Mutating a nanobody against a molybdopterin synthase sulfur carrier subunit

The target was the molybdopterin synthase sulfur carrier subunit from Candidatus Thermoplasmatota.

Target sequence: MPKILLFSTLREKLGIKELQLEVEGTVLDILREMEKIGYPVGDLVLKDGKVKRGFIILVNGKNIVHLEGLSTRVGVADKVAIFPPAGGG

Starting nanobody, numbered sequentially along the chain: QVQLQESGGGLVQAGGSLRLSCKASGIISSDIVMTWYRQAPGKERELVALILSDGGTETVDSVKGRFTISRDNVQNTVYLEMNNLKPEDTAVYYCNAADLDTGDDYWGQGTQVTVSS

Predicted starting complex, target first:
């Protein structure tokens, strides 16, 4: 099951630092599943179907802008880390 | 214990340059994201730049082209080279290490950068 790591103000706003999901798919699929189970990360991270300015999404430590963006596939052993532009404190 | 120690801050005139260092000590996993943040008085702490374990970097638009993050894995030190500094860059700069295996992160104590006009 992929592990989703939330850092900085995302951790504060959502009240969790990590989740393991029972789904595989694209980064976008992961964000949709998180919303479905009560963690609307997509609302914080996306605008008009694109990653908001200043957010950084990593799959296994690699920025998705250098992969397939939101279409980057996430498998059962993969880690997704999300960094917002604001650092908590 | 993981410890981060920033250095290299100080007072500089606008247009000048500084190089910040963040020395990491303790046991560090192989999948660490190192990040520089800054906090100006009365403002929220903001991400400035990060460097991935594979050497990839990201920088925010407000400092793009002026600030460069780099890493020396032999010395376990991360640098922020700051050029063409502006009064708006005045802040305490903090180093952060995010462990992508455990989800833990660690913060340094910060180093003051003051840019006079």
């Amino acid at each position: 099951m992929p592990k989703i790591l939330l850092f900085s103000t995302l951790r504060e706003k959502l009240g969790i630092k990590e989740l393991q999901l029972e789904v595989e798919g694209t980064v976008l699929d992961i964000l949709r599943e998180m919303e479905k189970i009560g963690y609307p990360v997509g609302d914080l991270v996306l605008k008009d179907g694109k990653v908001k300015r200043g957010f950084i999404i990593l799959v296994n430590g690699k920025n998705i802008v250098h992969l397939e963006g939101l279409s980057t596939r996430v498998g059962v052993a993969d880690k997704v880390a999300i960094f917002p532009p604001a650092g908590g404190g | 214990q993981v410890q981060l120690q920033e250095s290299g801050g100080g007072l500089v005139q606008a247009g000048g340059s500084l190089r910040l260092s963040c020395k990491a000590s303790g046991i560090i996993s192989s999948d660490i994201v190192m990040t520089w943040y800054r906090q100006a008085p009365g403002k929220e702490r903001e991400l400035v730049a990060l460097i991935l374990s594979d050497g990839g970097t990201e920088t925010v638009d407000s400092v793009k082209g002026r600030f460069t993050i780099s890493r020396d894995n032999v010395q376990n030190t991360v640098y922020l080279e700051m050029n063409n500094l502006k009064p708006e860059d005045t802040a305490v700069y903090y180093c952060n290490a995010a462990d992508l295996d455990t989800g833990d992160d660690y913060w340094g104590q910060g180093t003051q950068v003051t840019v006079s006009s």

All structures and outcomes described here were computed, and none was confirmed by experiment.

The first mutant was A98G, in the binder's CDR3, where the alanine had packed against F7 and F83 of the target. Its predicted binding was worse than that of the parent, the starting design, and it was dropped. The glycine only grazed F7 and no longer reached F83. Alanine's single methyl group probably filled a small space against these two aromatic rings.

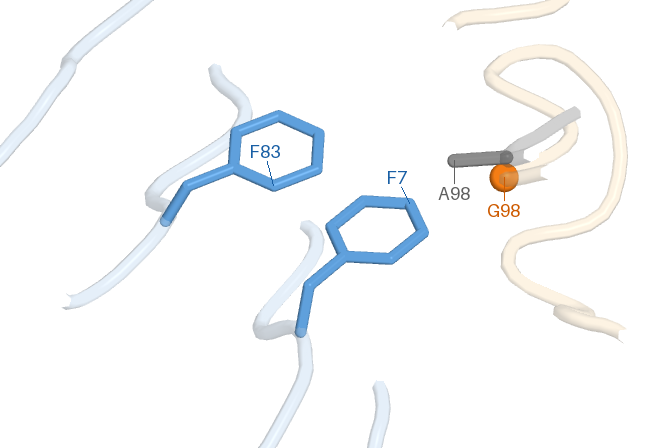
A98G beside target F7 and F83, with the old side chain in gray, the new one in orange and target residues in blue. The close-ups each come from a single predicted structure, whose polar contacts are dashed; a bond that most other predictions lack is treated as absent in the text.

The next mutant changed CDR3 by L100T, replacing a leucine that rested on the target's strand residues L5 and F7. Predicted binding suffered, so the parent stayed. The threonine lay against target F7, A81 and F83 but left L5. Elsewhere, binder D31 lost its salt bridge to target K79, and binder E44 and E58 stopped packing on target A86 and N63, respectively. A shorter, partly polar side chain was probably a poorer match for this hydrophobic surface.

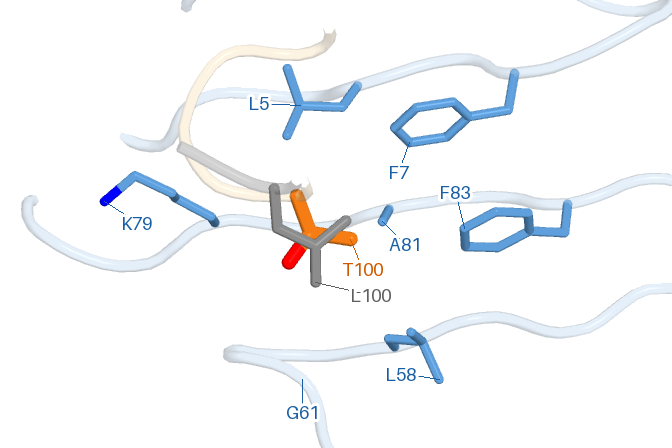
L100T with target L5, F7, A81 and F83.

L50W + A98Y put aromatic rings at two binder positions: L50 in CDR2, which had touched target I56, and A98, which had touched target F7 and F83. The pair was predicted to weaken the interaction greatly and was discarded. The binder could not be placed reliably on the target, leaving no contacts to interpret. Crowding was a plausible cause, but this mutant could not show which ring was responsible.

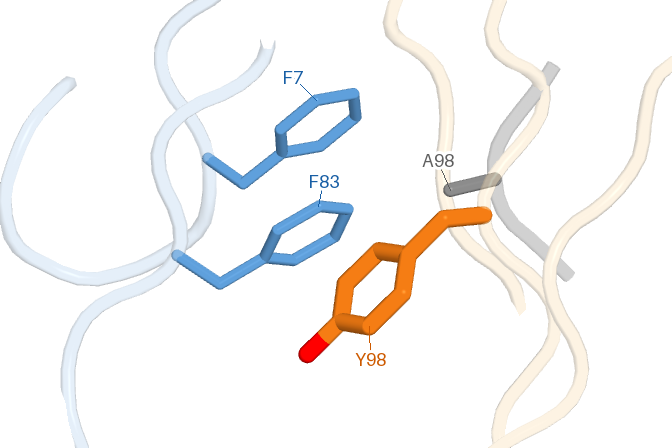
The A98Y mutation of L50W + A98Y, with target F7 and F83.

L100F exchanged the leucine on target L5 and F7 for a larger residue that was still hydrophobic. The modelled interface was far worse than the parent's, and the mutation was not kept. The ring touched target L5, F7 and A81, but contacts shifted well beyond it. Binder L47 and L50 gained target F83, and binder E44 gained target G87. Meanwhile, binder Y37 and L47 lost their packing on target G87 and P85, and binder E58 lost its hydrogen bond to target H66. Making room for the ring may have unsettled the rest of the binder.

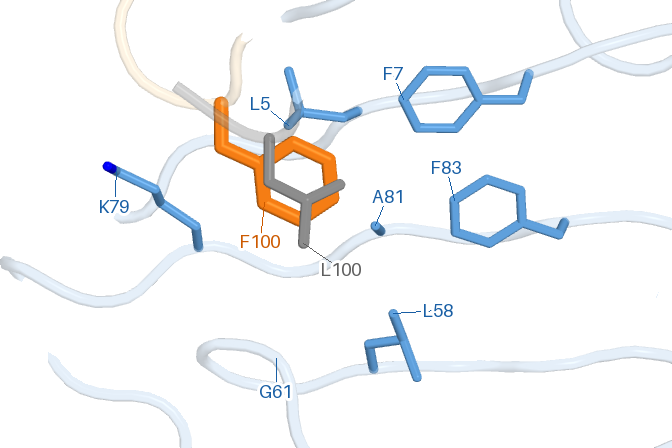
L100F with target L5, F7, A81 and F83.

With L100Y, the same leucine on target L5 and F7 became a tyrosine. What followed was a severe drop in predicted binding, and the parent again stayed. No trustworthy arrangement of the complex emerged. Taken with phenylalanine, the result suggested that an aromatic ring fitted poorly here, with or without a hydroxyl.

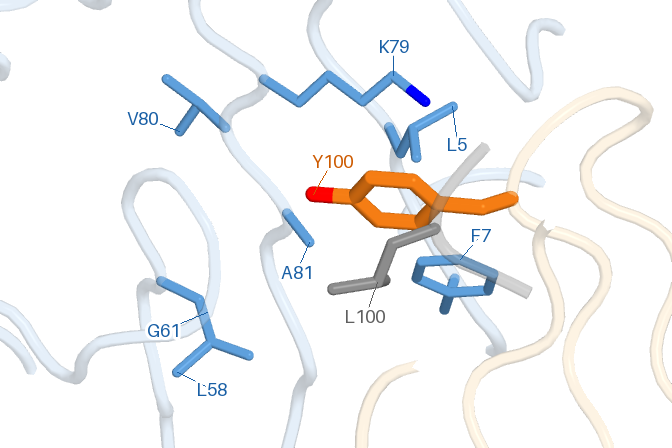
L100Y with target L5, F7, K79 and A81.

L100I + D105N combined an isomer of the leucine on target L5 and F7 with the neutral amide of a CDR3 aspartate that had formed a salt bridge to target R11. Together they weakened the predicted interaction, and neither was kept. Like threonine, the isoleucine touched target F7, A81 and F83 instead of L5, and binder E44 again lost target A86. The asparagine only brushed target F7 and R11. Threonine and isoleucine both branch close to the backbone, which may have suited position 100 poorly, but the lost salt bridge could equally have explained this result.

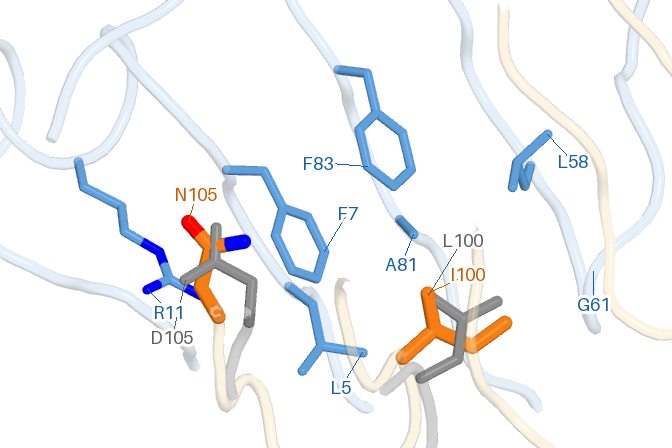
L100I + D105N with target L5, F7, R11, A81 and F83.

A98F placed a ring where the binder's alanine had met target F7 and F83. Binding was expected to be much poorer than the parent's, so it was rejected. The position of the binder on the target was too uncertain to read. Since glycine had also fared worse, position 98 appeared to have room for a methyl but not for a ring. That would also have been enough to explain L50W + A98Y.

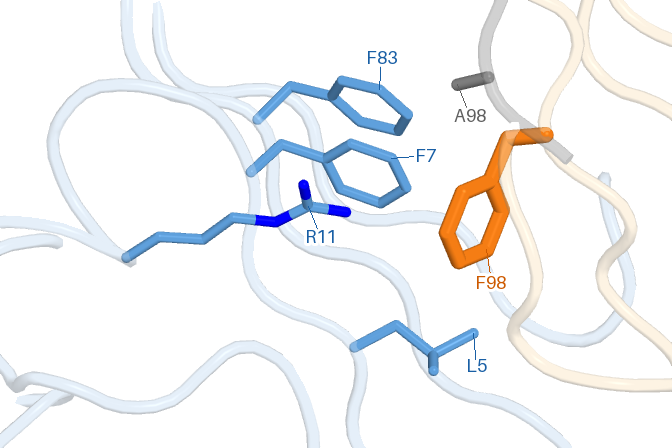
A98F with target F7, F83, L5 and R11.

The binder's CDR3 was next changed by G103A + D105E. Both old residues had engaged target R11, G103 through a backbone hydrogen bond and D105 through its salt bridge. Predicted binding improved, and this mutant became the parent. A103 kept the backbone bond and added packing against target K17 and E18. E105 gave up the salt bridge, lay against target F7 and S8, and hydrogen bonded to both the side chain and the backbone of S8. Glutamate's extra methylene probably let it reach these partners, while alanine added surface and may have stiffened the loop. Neither mutation was tried alone, so the credit belonged to the pair.

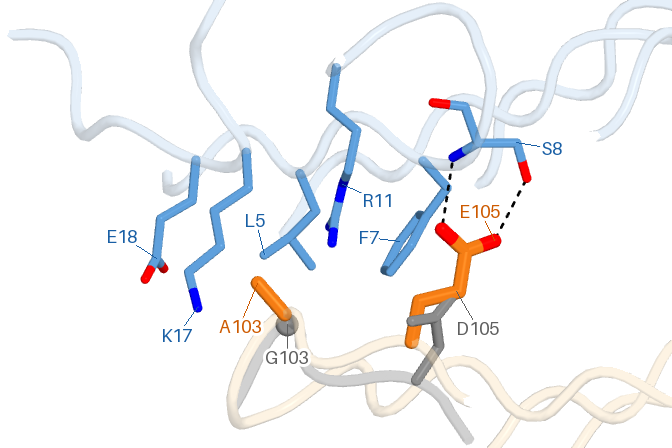
G103A + D105E with target F7, S8, R11, K17 and E18.

L50Q made a polar residue of the CDR2 leucine that sat against target I56. It left the predicted interaction about where it was, and the parent kept its leucine. The glutamine still packed on I56, presumably through its methylene groups, so this contact did not seem to need a wholly hydrophobic side chain.

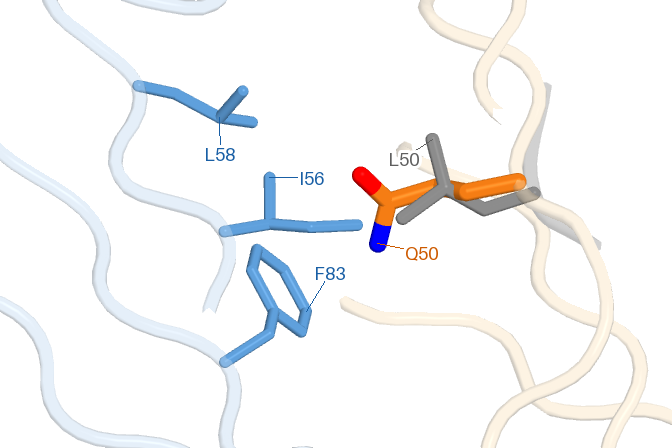
L50Q with target I56, L58 and F83.

L52T shortened another CDR2 leucine, which had packed on target L58. The computed interface was better than the parent's, and the mutation was carried forward alongside G103A + D105E. The threonine itself made only slight contact with target L58 and G61. However, binder L50 gained target F83, and binder L100 traded target L5 for A81. The smaller residue may have let its neighbors settle more comfortably on the target's strands, although the contacts alone did not establish why it helped.

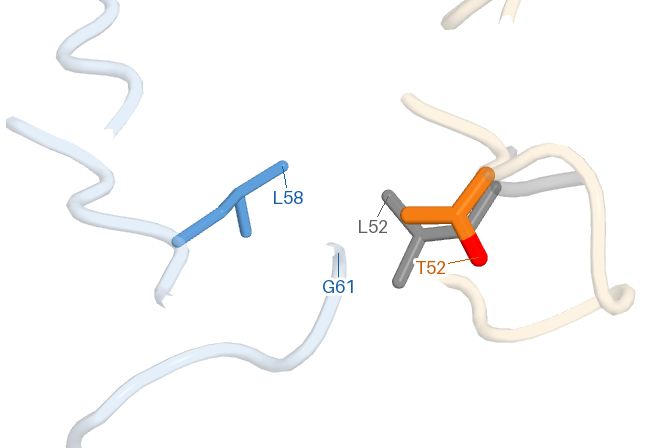
L52T with target L58 and G61.

The new parent was changed by V33G, which removed a CDR1 side chain that lay against target F83. The result was a loss of predicted binding, and the valine was retained. The glycine had no lasting contact with the target. Binder L100 also lost target A81 and binder W107 lost target G88, although binder R45 picked up target G89. As with A98G, stripping a small hydrophobic group from beside F83 probably left a gap.

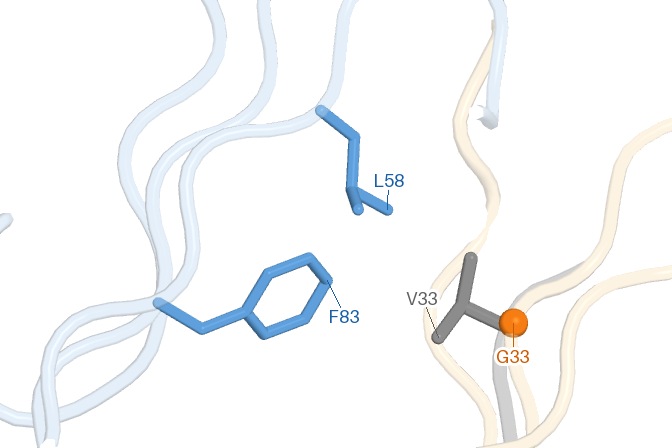
V33G with target L58 and F83.

S30D + D101N added a negative charge in CDR1 and removed one in CDR3. Binder S30 had no steady partner on the target, whereas D101 had a salt bridge to target K79 and a backbone hydrogen bond to target K3. The pair made no real difference to predicted binding and was not adopted. D30 stayed out of contact, and N101 hydrogen bonded to K79 but lost the bond to K3. Binder L100 moved from target A81 back to L5, and binder R45 gained packing on target G88. A neutral hydrogen bond may have been an adequate substitute for the salt bridge.

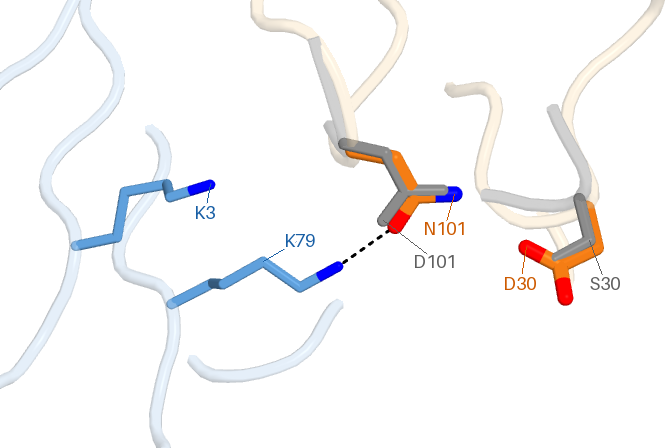
The D101N mutation of S30D + D101N, with target K3 and K79.

I28T replaced a CDR1 isoleucine that had no regular contact with the target. The predicted interface was about equal to the parent's, which remained in place. The threonine found no partner either, so the change in polarity probably had little to act on.

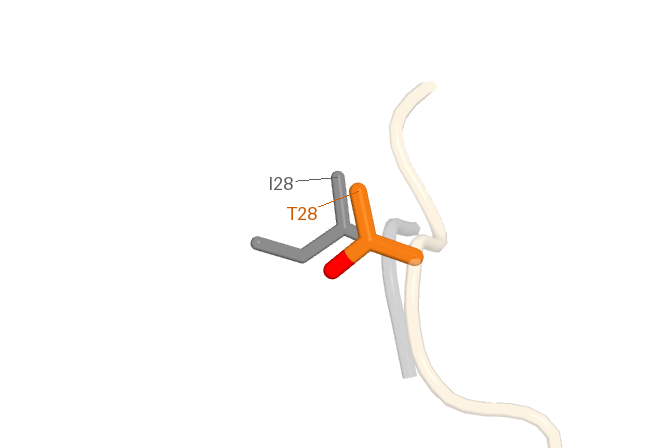
I28T, with no target residue near enough to be drawn.

I28T + S30D brought together two CDR1 mutations at positions that had both been clear of the target. There was no net effect on predicted binding, and the parent stood. Neither new residue made a steady contact. The apparent indifference to S30D also made it less likely that this mutation had masked a large cost of D101N earlier.

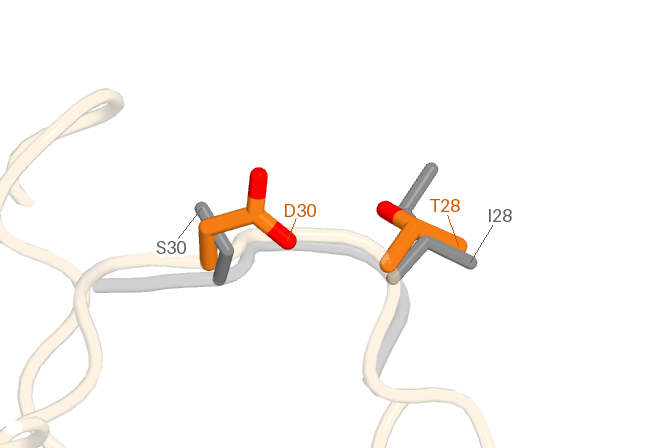
I28T + S30D, with no target residue near enough to be drawn.

I28T + I32V altered two CDR1 isoleucines, neither of which had consistently touched the target. The predicted interaction was essentially unchanged, and the pair was left behind. Both replacements also stayed off the interface. Position 32 lay between binder D31 and V33, which both contacted the target, a reminder that neighbors in sequence can have quite different roles.

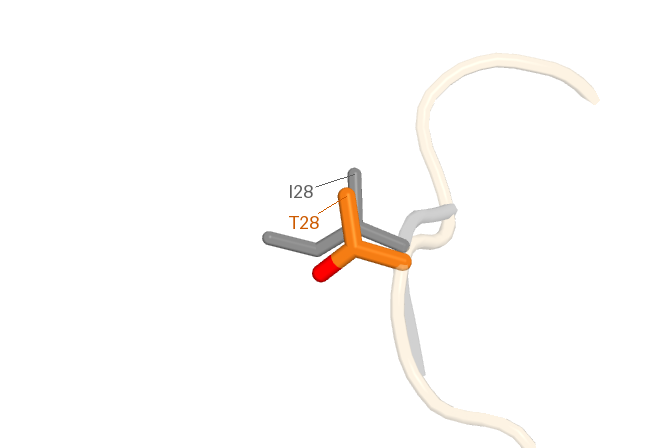
The I28T mutation of I28T + I32V, with no target residue near enough to be drawn.

L100Y was then tried on the current parent, in which the leucine packed on target F7 and A81. Predicted binding was far worse than the parent's, and the leucine stayed. This time the contacts could be read: the tyrosine touched target L5, K79 and A81 but had left F7. Binder T52 gained packing on target G61, while binder E44 and E58 lost their packing on target A86 and I56. The ring had now fared badly in two backgrounds, which suggested a poor fit to the site itself.

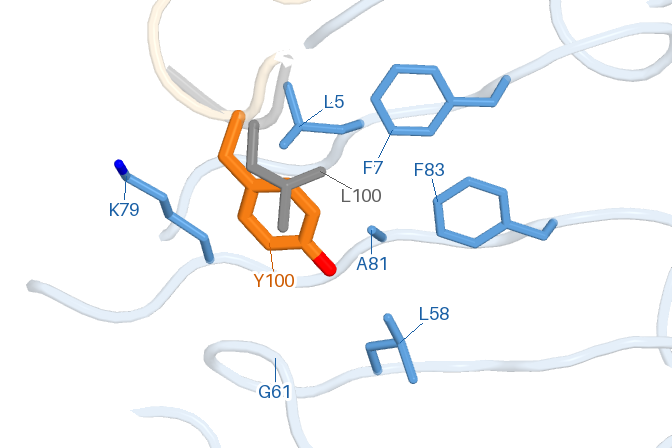
L100Y with target L5, F7, K79, A81 and F83.

The best design overall carried L52T + G103A + D105E. It was predicted to bind far better than the starting nanobody, and its interface was modelled with confidence.

Final sequence: QVQLQESGGGLVQAGGSLRLSCKASGIISSDIVMTWYRQAPGKERELVALITSDGGTETVDSVKGRFTISRDNVQNTVYLEMNNLKPEDTAVYYCNAADLDTADEYWGQGTQVTVSS

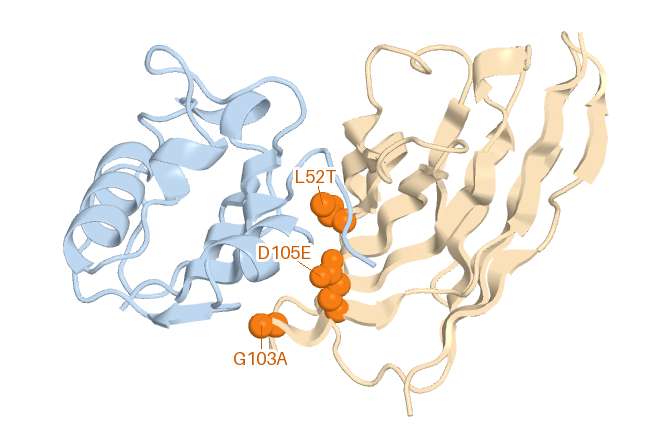
The whole final complex, with the target in pale blue, the binder in pale orange and the side chains that differ from the start as orange spheres.

The predictions favored a binder that covered the target's hydrophobic strand surface, around F7, A81 and F83, with small or medium aliphatic side chains: valine at 33, alanine at 98 and leucine at 100. They disfavored glycine at 33 or 98, threonine and possibly isoleucine at 100, and above all aromatic rings at 98 or 100. In CDR2, leucine or glutamine served at 50 against target I56, and threonine was preferred to leucine at 52 beside target L58.

Around that core, the predictions favored alanine at 103 together with glutamate at 105, engaging target R11 and E18 and target F7 and S8, respectively. Target K79 was served about equally by aspartate or asparagine at 101, and the changes tried at 28, 30 and 32 offered nothing. The final model also had framework Y37, E44, R45, L47 and W107 holding the target's tail from P85 to G88, E58 hydrogen bonding to target N63 and H66, and D31 and D54 forming salt bridges with target K79 and K62. Those binder positions were never mutated, so their contacts appeared worth preserving, but their individual importance remained untested.